User: I have an antibody Fv, heavy chain (HC) plus light chain (LC), posed against ABHD14B, a putative protein-lysine deacylase. Residues are numbered sequentially along each chain shown.
Target sequence: MSVLLLHGIRFSSENWLHIGTLETLARAGCRAVAIDLPGLGQSKSAEAPAPVGELAPASFLKGVCEQLGLGPVVVISPSLSGMYSLPFLLQHQALVRAYVPVAPICTDRFTAEQYQSVTVPSLIVYGDQDAQLGEASLRNLSNLSNHSVVVMKGAGHPCYLDDPDTWHKALTGFLNTL
Starting design: VH: QVQLVQSGAEVKKPGASVKVSCKASGYTGTLLTVSWVRQAPGQGLEWMGVIFRSGLTLYAQKLQGRVTMTTDTSTSTAYMELRSLRSDDTAVYYCARDISYRLDVWGQGTTVTVSS VL: DIQMTQSPSSLSASVGDRVTITCRASEDLLNKLSWYQQKPGKAPKLLIYAIDNLQTGVPSRFSGSGSGTDFTLTISSLQPEDFATYYCQQSLYGDTFGQGTKLEIK
How does this design sit on the target?

Reply: It straddles target residue Arg10. From CDR-H2, HC Phe52, Leu56 and Leu58 cover a greasy patch that includes target Phe11, Pro158 and Leu161, while HC Ser54 hydrogen-bonds to Leu161 and HC Arg53 reaches the backbone of Gly154. HC Thr33 hydrogen-bonds to Asp162. In CDR-H3, HC Ser100 bonds to the backbone of His157 and HC Tyr101 lies on Arg10 and His157. On the light chain, LC Asp95 forms a salt bridge with Arg10, and LC Leu92 and Tyr93 rest on Ile9. The structures are models, and every effect on binding is read from a structure prediction model's scoring of the interface, not from an experiment. This design is the first incumbent.

User: Trial 1 is HC S54D + L58I, both in CDR-H2. Ser54 bonds with Leu161 and touches Pro164; Leu58 lies on Arg10 and Phe11. What happens?

Reply: The pair is predicted to be very harmful, and the incumbent stays. The model finds no pose it trusts for the variant, so there are no reliable new contacts to compare. One inference is that a negative charge at HC 54 is unwelcome so near the target's acidic Asp162. The trial cannot say how much L58I contributes.

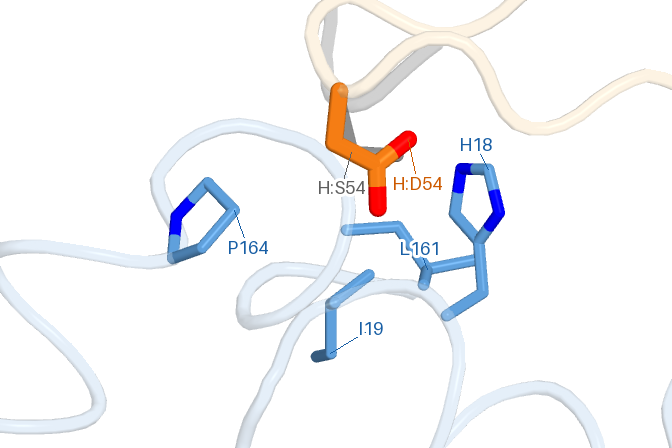
HC S54D, with the new side chain in orange, the old one in gray and target residues His18, Ile19, Leu161 and Pro164 in blue, the variant being laid onto the earlier design's pose. Only one of the repeated predictions is pictured each time, with dashes for its possible hydrogen bonds; the text follows the consensus of the predictions, so the two can differ.

User: Trial 2 is HC L56V + L58E, again in CDR-H2. Leu56 touches Phe11, Asn15, His18 and Leu161, and its backbone bonds to His18. How does the pair do?

Reply: It is predicted to bind far more tightly, and becomes the incumbent. HC Val56 keeps only His18 and Leu161 and loses the backbone bond. HC Glu58 gives up Phe11 but stays on Arg10 and adds a salt bridge to it. HC Arg53 also gains a hydrogen bond to the backbone of Asp162. A polar partner for Arg10 probably suits HC 58 better than leucine does, though the two mutations are not separated.

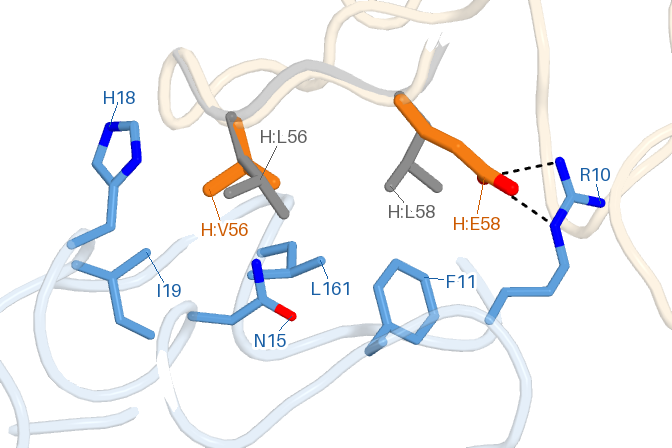
HC L56V + L58E, with target residues Arg10, Phe11, Asn15, His18, Ile19 and Leu161.

User: Trial 3 moves to the light chain with LC N53R + L92F. Asn53, in CDR-L2, hydrogen-bonds to Gln132; Leu92, in CDR-L3, sits on Ile9. What is the prediction?

Reply: Together they are expected to help, and the design is the new incumbent. LC Phe92 covers Val52 as well as Ile9, and a larger nonpolar ring plausibly suits those greasy residues. LC Arg53 trades the Gln132 bond for contact with Ala131 and a salt bridge to Glu135. Nearby, LC Lys32 gains a salt bridge to Asp130 and LC Ala50 comes to rest on Gln132. Credit stays shared.

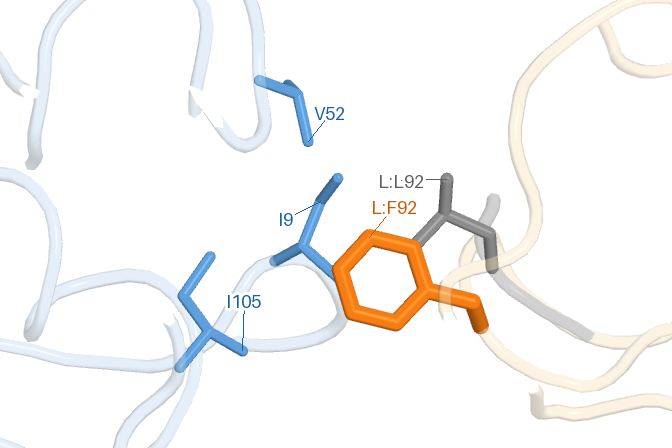
LC L92F, with target residues Ile9, Val52 and Ile105.

User: Trial 4 is HC T33Y + Y101M. Thr33, in CDR-H1, hydrogen-bonds to Asp162; Tyr101, in CDR-H3, now lies on Arg10, His157 and Pro158. Does the pair outperform the incumbent?

Reply: No, it underperforms badly in silico, and the incumbent stands. HC Tyr33 still touches Asp162 but without the hydrogen bond. HC Met101 keeps Arg10 and Pro158 and loses His157. A new salt bridge from HC Arg53 to Asp163 does not make up for this. Losing the aromatic ring at HC 101 may matter, but the trial cannot divide the blame.

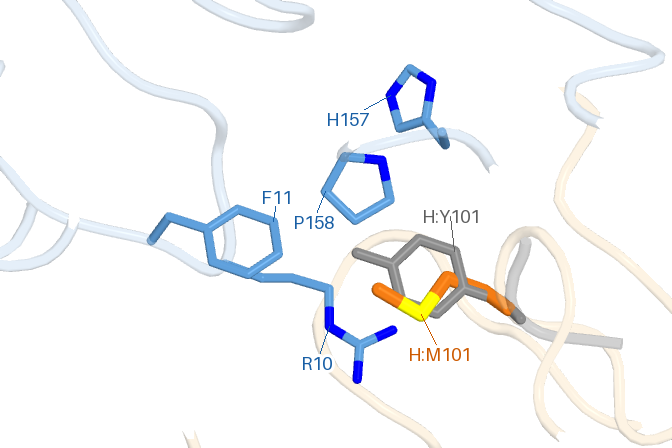
HC Y101M, with target residues Arg10, Phe11, His157 and Pro158.

User: Trial 5 is a single mutation, HC G55I. Gly55 is in CDR-H2, only grazing His18. What does isoleucine do there?

Reply: It is computed to be highly unfavorable, so it is not carried forward. HC Ile55 finds no lasting contact with the target, the whole pose shifts, and LC Lys32 loses its salt bridge to Asp130. Isoleucine may disturb how the antibody settles, but the contacts do not show why.

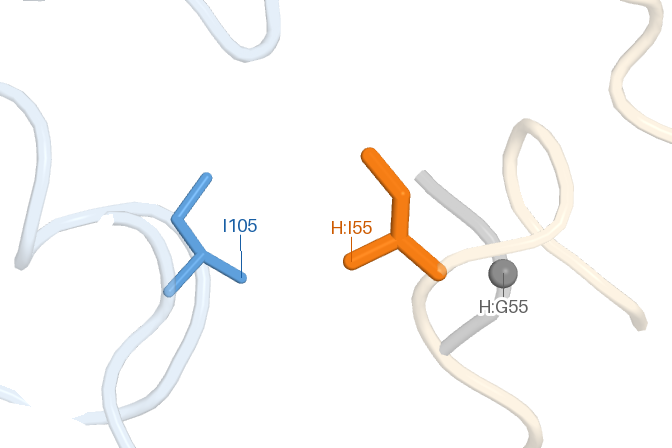
HC G55I, with target residue Ile105 and the old binder laid onto the new pose.

User: Trial 6 is HC S100T + LC F92Y, one mutation in each chain's third CDR. Ser100 touches Gly156 and bonds to the backbone of His157; Phe92 covers Ile9 and Val52. What follows?

Reply: Far weaker binding is predicted, and the incumbent is unchanged. HC Thr100 touches His157 but loses both the hydrogen bond and Gly156. LC Tyr92 keeps its two contacts. Elsewhere, HC Arg102 loses its bond to the backbone of Gln129, and LC Lys32 its salt bridge to Asp130. Threonine's extra bulk could be the problem, as could a hydroxyl brought to a greasy pocket; the trial does not isolate either.

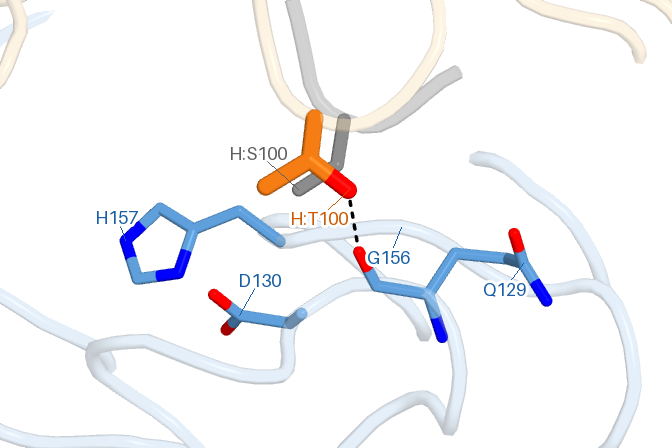
HC S100T, with target residues Gln129, Asp130, Gly156 and His157.

User: Trial 7 is HC E58Q + Y101R, at two positions that both touch Arg10. How does that combination fare?

Reply: It is predicted to be very harmful, leaving the incumbent in place. HC Gln58 loses the salt bridge but still touches Arg10, bonds to its backbone and reaches Phe11. HC Arg101 merely brushes His157, having lost Arg10 and Pro158. LC Ala50 also comes off Gln132. A positive side chain at HC 101 is probably a poor neighbor for the target's own Arg10, although this trial alone cannot clear E58Q.

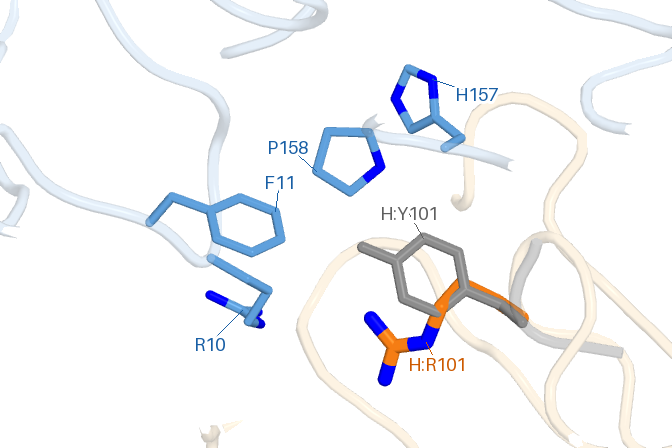
HC Y101R, with target residues Arg10, Phe11, His157 and Pro158.

User: Trial 8 is LC K32R + R53Q. Lys32, in CDR-L1, has a salt bridge to Asp130, and Arg53 has one to Glu135. What changes?

Reply: Very little: the pair is predicted to be harmless, with no gain to carry forward. LC Arg32 swaps Asp130 for a hydrogen bond and contact with His157. LC Gln53 leaves Ala131 and Glu135 and rests on Gln132. Neither salt bridge looks essential, then, unless the two mutations offset each other.

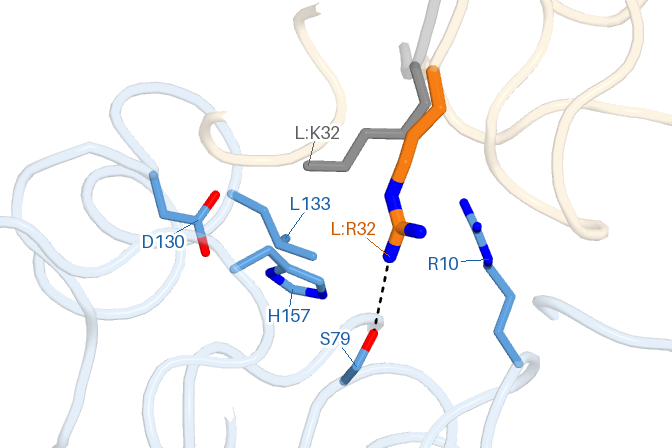
LC K32R, with target residues Arg10, Ser79, Asp130, Leu133 and His157.

User: Trial 9 is LC G94P, in CDR-L3, where glycine just grazes Arg10. Does proline matter?

Reply: It is computed to be about neutral, and the incumbent remains. LC Pro94 makes fuller contact with Arg10, and the backbone of LC Tyr93 gains a hydrogen bond to the same residue. The contacts do not explain why these additions bring no predicted benefit.

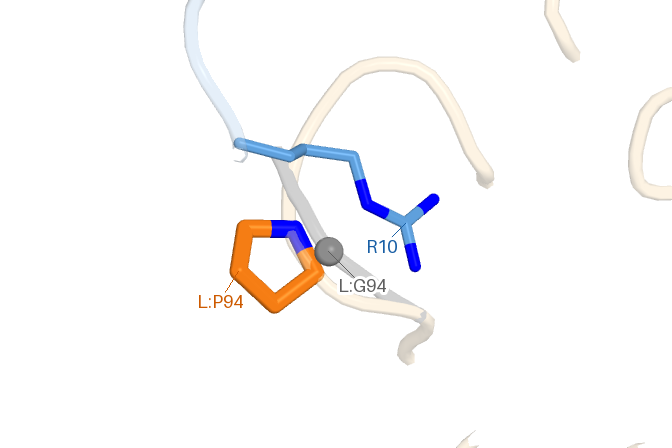
LC G94P, with target residue Arg10.

User: Trial 10 is HC F52W + G55M, both in CDR-H2. Phe52 covers Phe11, Pro158 and Leu161. What is predicted?

Reply: Binding much like the incumbent's, which therefore stays. HC Trp52 covers the same three residues, so a bigger aromatic ring seems to be tolerated. HC Met55 grazes His18 just as glycine does. Set beside G55I, this suggests that size alone does not decide what HC 55 accepts, though F52W could be masking a cost.

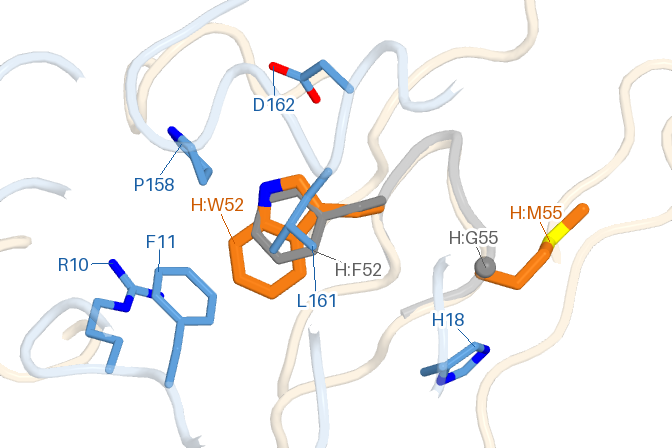
HC F52W + G55M, with target residues Arg10, Phe11, His18, Pro158, Leu161 and Asp162.

User: Trial 11 is LC A50Q, in CDR-L2, where alanine rests on Gln132. Is a longer, polar side chain an improvement?

Reply: It is expected to hurt, and is not adopted. LC Gln50 still touches Gln132, but LC Lys32 loses its salt bridge to Asp130 and LC Arg53 its salt bridge to Glu135. Those same losses cost little in trial 8, so they may not be the whole story. The extra bulk perhaps disturbs its surroundings.

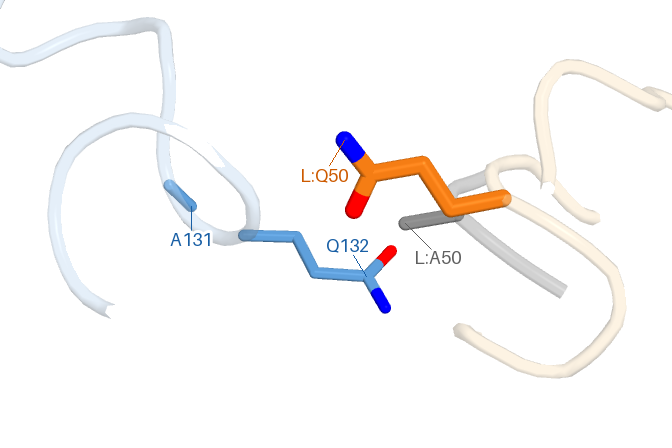
LC A50Q, with target residues Ala131 and Gln132.

User: Trial 12 is HC S100V + LC R53Y. What becomes of the serine's bond to His157 and the arginine's salt bridge to Glu135?

Reply: Both disappear, and the design is predicted to bind far more weakly, so the incumbent holds. HC Val100 touches Asp130, Gly156 and His157, but its side chain cannot hydrogen-bond. LC Tyr53 leaves Ala131 for Gln132. HC Leu31 gains contact with Gly154, Ala155 and Asp162, while HC Arg53 comes away from Asp162. The lost serine bond is a plausible cause, but not an isolated one.

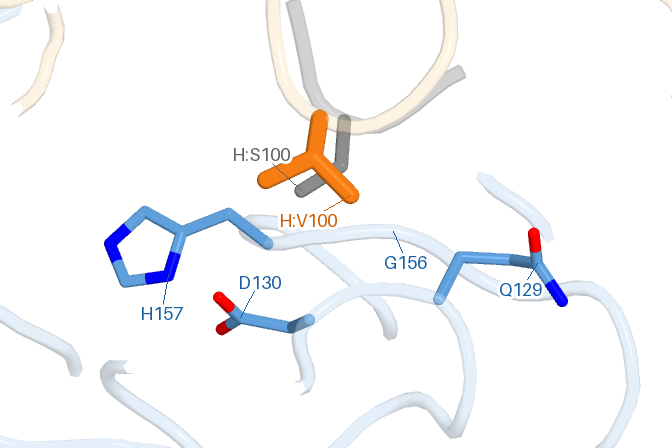
HC S100V, with target residues Gln129, Asp130, Gly156 and His157.

User: Trial 13 is LC K32F on its own, replacing the charged side chain that pairs with Asp130. Which way does it go?

Reply: It outperforms the incumbent in silico and takes its place. LC Phe32 gives up the salt bridge and lies on Gln132, Leu133 and His157, where an aromatic, nonpolar side chain plausibly fits better than a charged one. HC Ser100 gains hydrogen bonds to Gln132 through both backbone and side chain, and LC Asn31 bonds to the backbone of Gln132. LC Ala50 loses Gln132 and LC Arg53 loses Glu135, without cancelling the predicted gain.

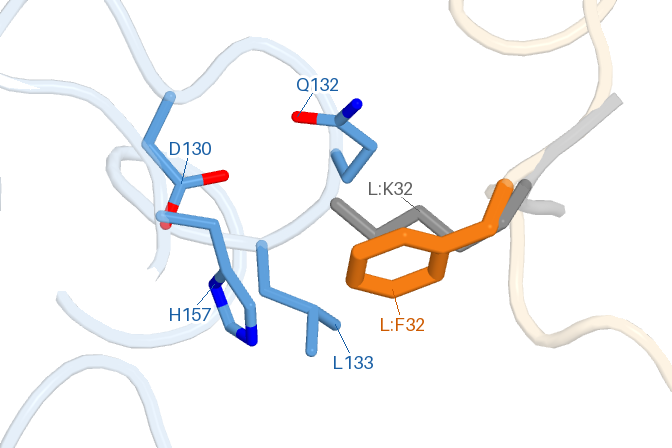
LC K32F, with target residues Asp130, Gln132, Leu133 and His157.

User: Trial 14 is HC E58Q, this time alone. Does HC 58 need its negative charge?

Reply: Apparently not: the mutation is predicted to be harmless, but no better, so glutamate stays. HC Gln58 replaces the salt bridge with hydrogen bonds to Arg10 and to its backbone, and keeps touching it. Polarity seems to be enough here. That makes Y101R the likelier culprit in trial 7.

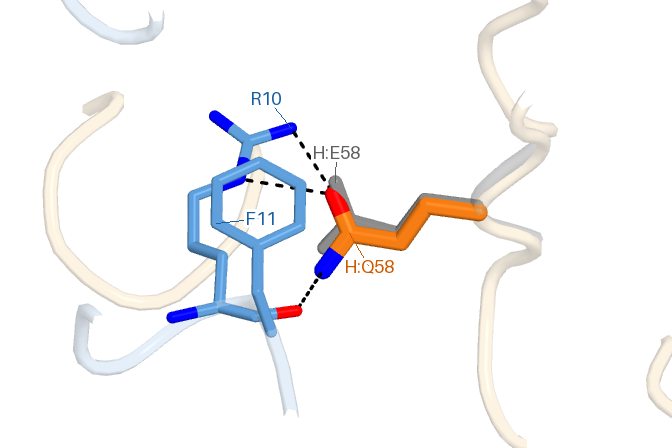
HC E58Q, with target residues Arg10 and Phe11.

User: Trial 15 is HC Y101F, which removes only the tyrosine's hydroxyl. What is the effect?

Reply: Next to none is predicted, and the incumbent keeps its tyrosine. HC Phe101 still covers Arg10, His157 and Pro158, and touches Phe11 too. The aromatic ring, rather than the hydroxyl, appears to be what counts.

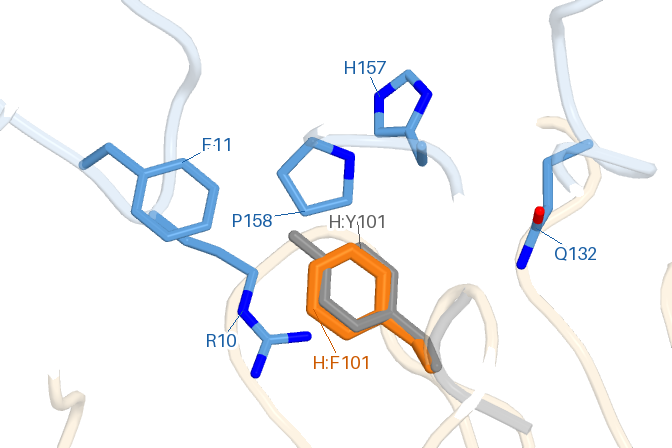
HC Y101F, with target residues Arg10, Phe11, Gln132, His157 and Pro158.

User: That was the last trial. Which design is best overall, and what does it carry?

Reply: The best is the incumbent from trial 13, carrying HC L56V + L58E and LC K32F + N53R + L92F. It is predicted to bind far more tightly than the starting design.
Final design: VH: QVQLVQSGAEVKKPGASVKVSCKASGYTGTLLTVSWVRQAPGQGLEWMGVIFRSGVTEYAQKLQGRVTMTTDTSTSTAYMELRSLRSDDTAVYYCARDISYRLDVWGQGTTVTVSS VL: DIQMTQSPSSLSASVGDRVTITCRASEDLLNFLSWYQQKPGKAPKLLIYAIDRLQTGVPSRFSGSGSGTDFTLTISSLQPEDFATYYCQQSFYGDTFGQGTKLEIK

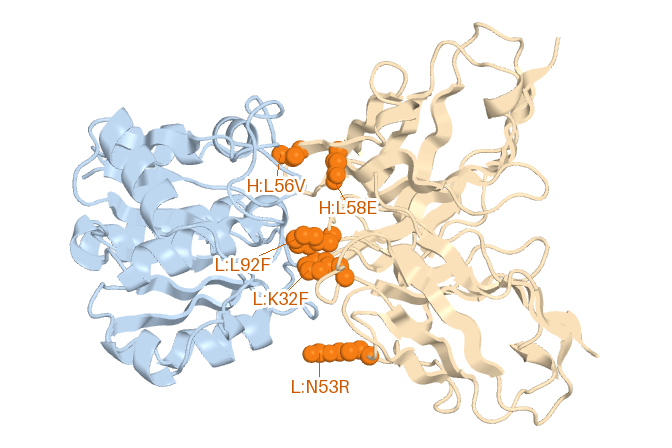
The whole final complex, with the target in pale blue, the binder in pale orange and the side chains that differ from the start as orange spheres.

User: So what does this target want from a binder?

Reply: The predictions favor a polar partner for Arg10 at HC 58, where glutamate and glutamine do about equally well, alongside LC Asp95, whose salt bridge is present from start to finish. They favor an aromatic ring at HC 101, tyrosine or phenylalanine, over Arg10, His157 and Pro158; both trials without one there fare far worse, though each carries a second mutation. At HC 52, phenylalanine or tryptophan covers Phe11, Pro158 and Leu161.

Small hydrogen-bonding residues look valuable at HC 33, 54 and 100, facing Asp162, Leu161 and the His157 backbone. Every replacement tried there comes out far worse, but always in company, so the case is suggestive.

On the light chain, phenylalanine at 32 is the clearest single gain, lying on Gln132, Leu133 and His157. Phenylalanine at 92 suits the greasy surface around Ile9, though it arrives with N53R. Small alanine is preferred to glutamine at LC 50, while LC 53 seems more forgiving.

What to avoid, on these predictions, is isoleucine at HC 55, arginine at HC 101 and, more tentatively, aspartate at HC 54. Nor is a new contact or salt bridge a gain in itself: several variants add one and are predicted to be no better, or much worse.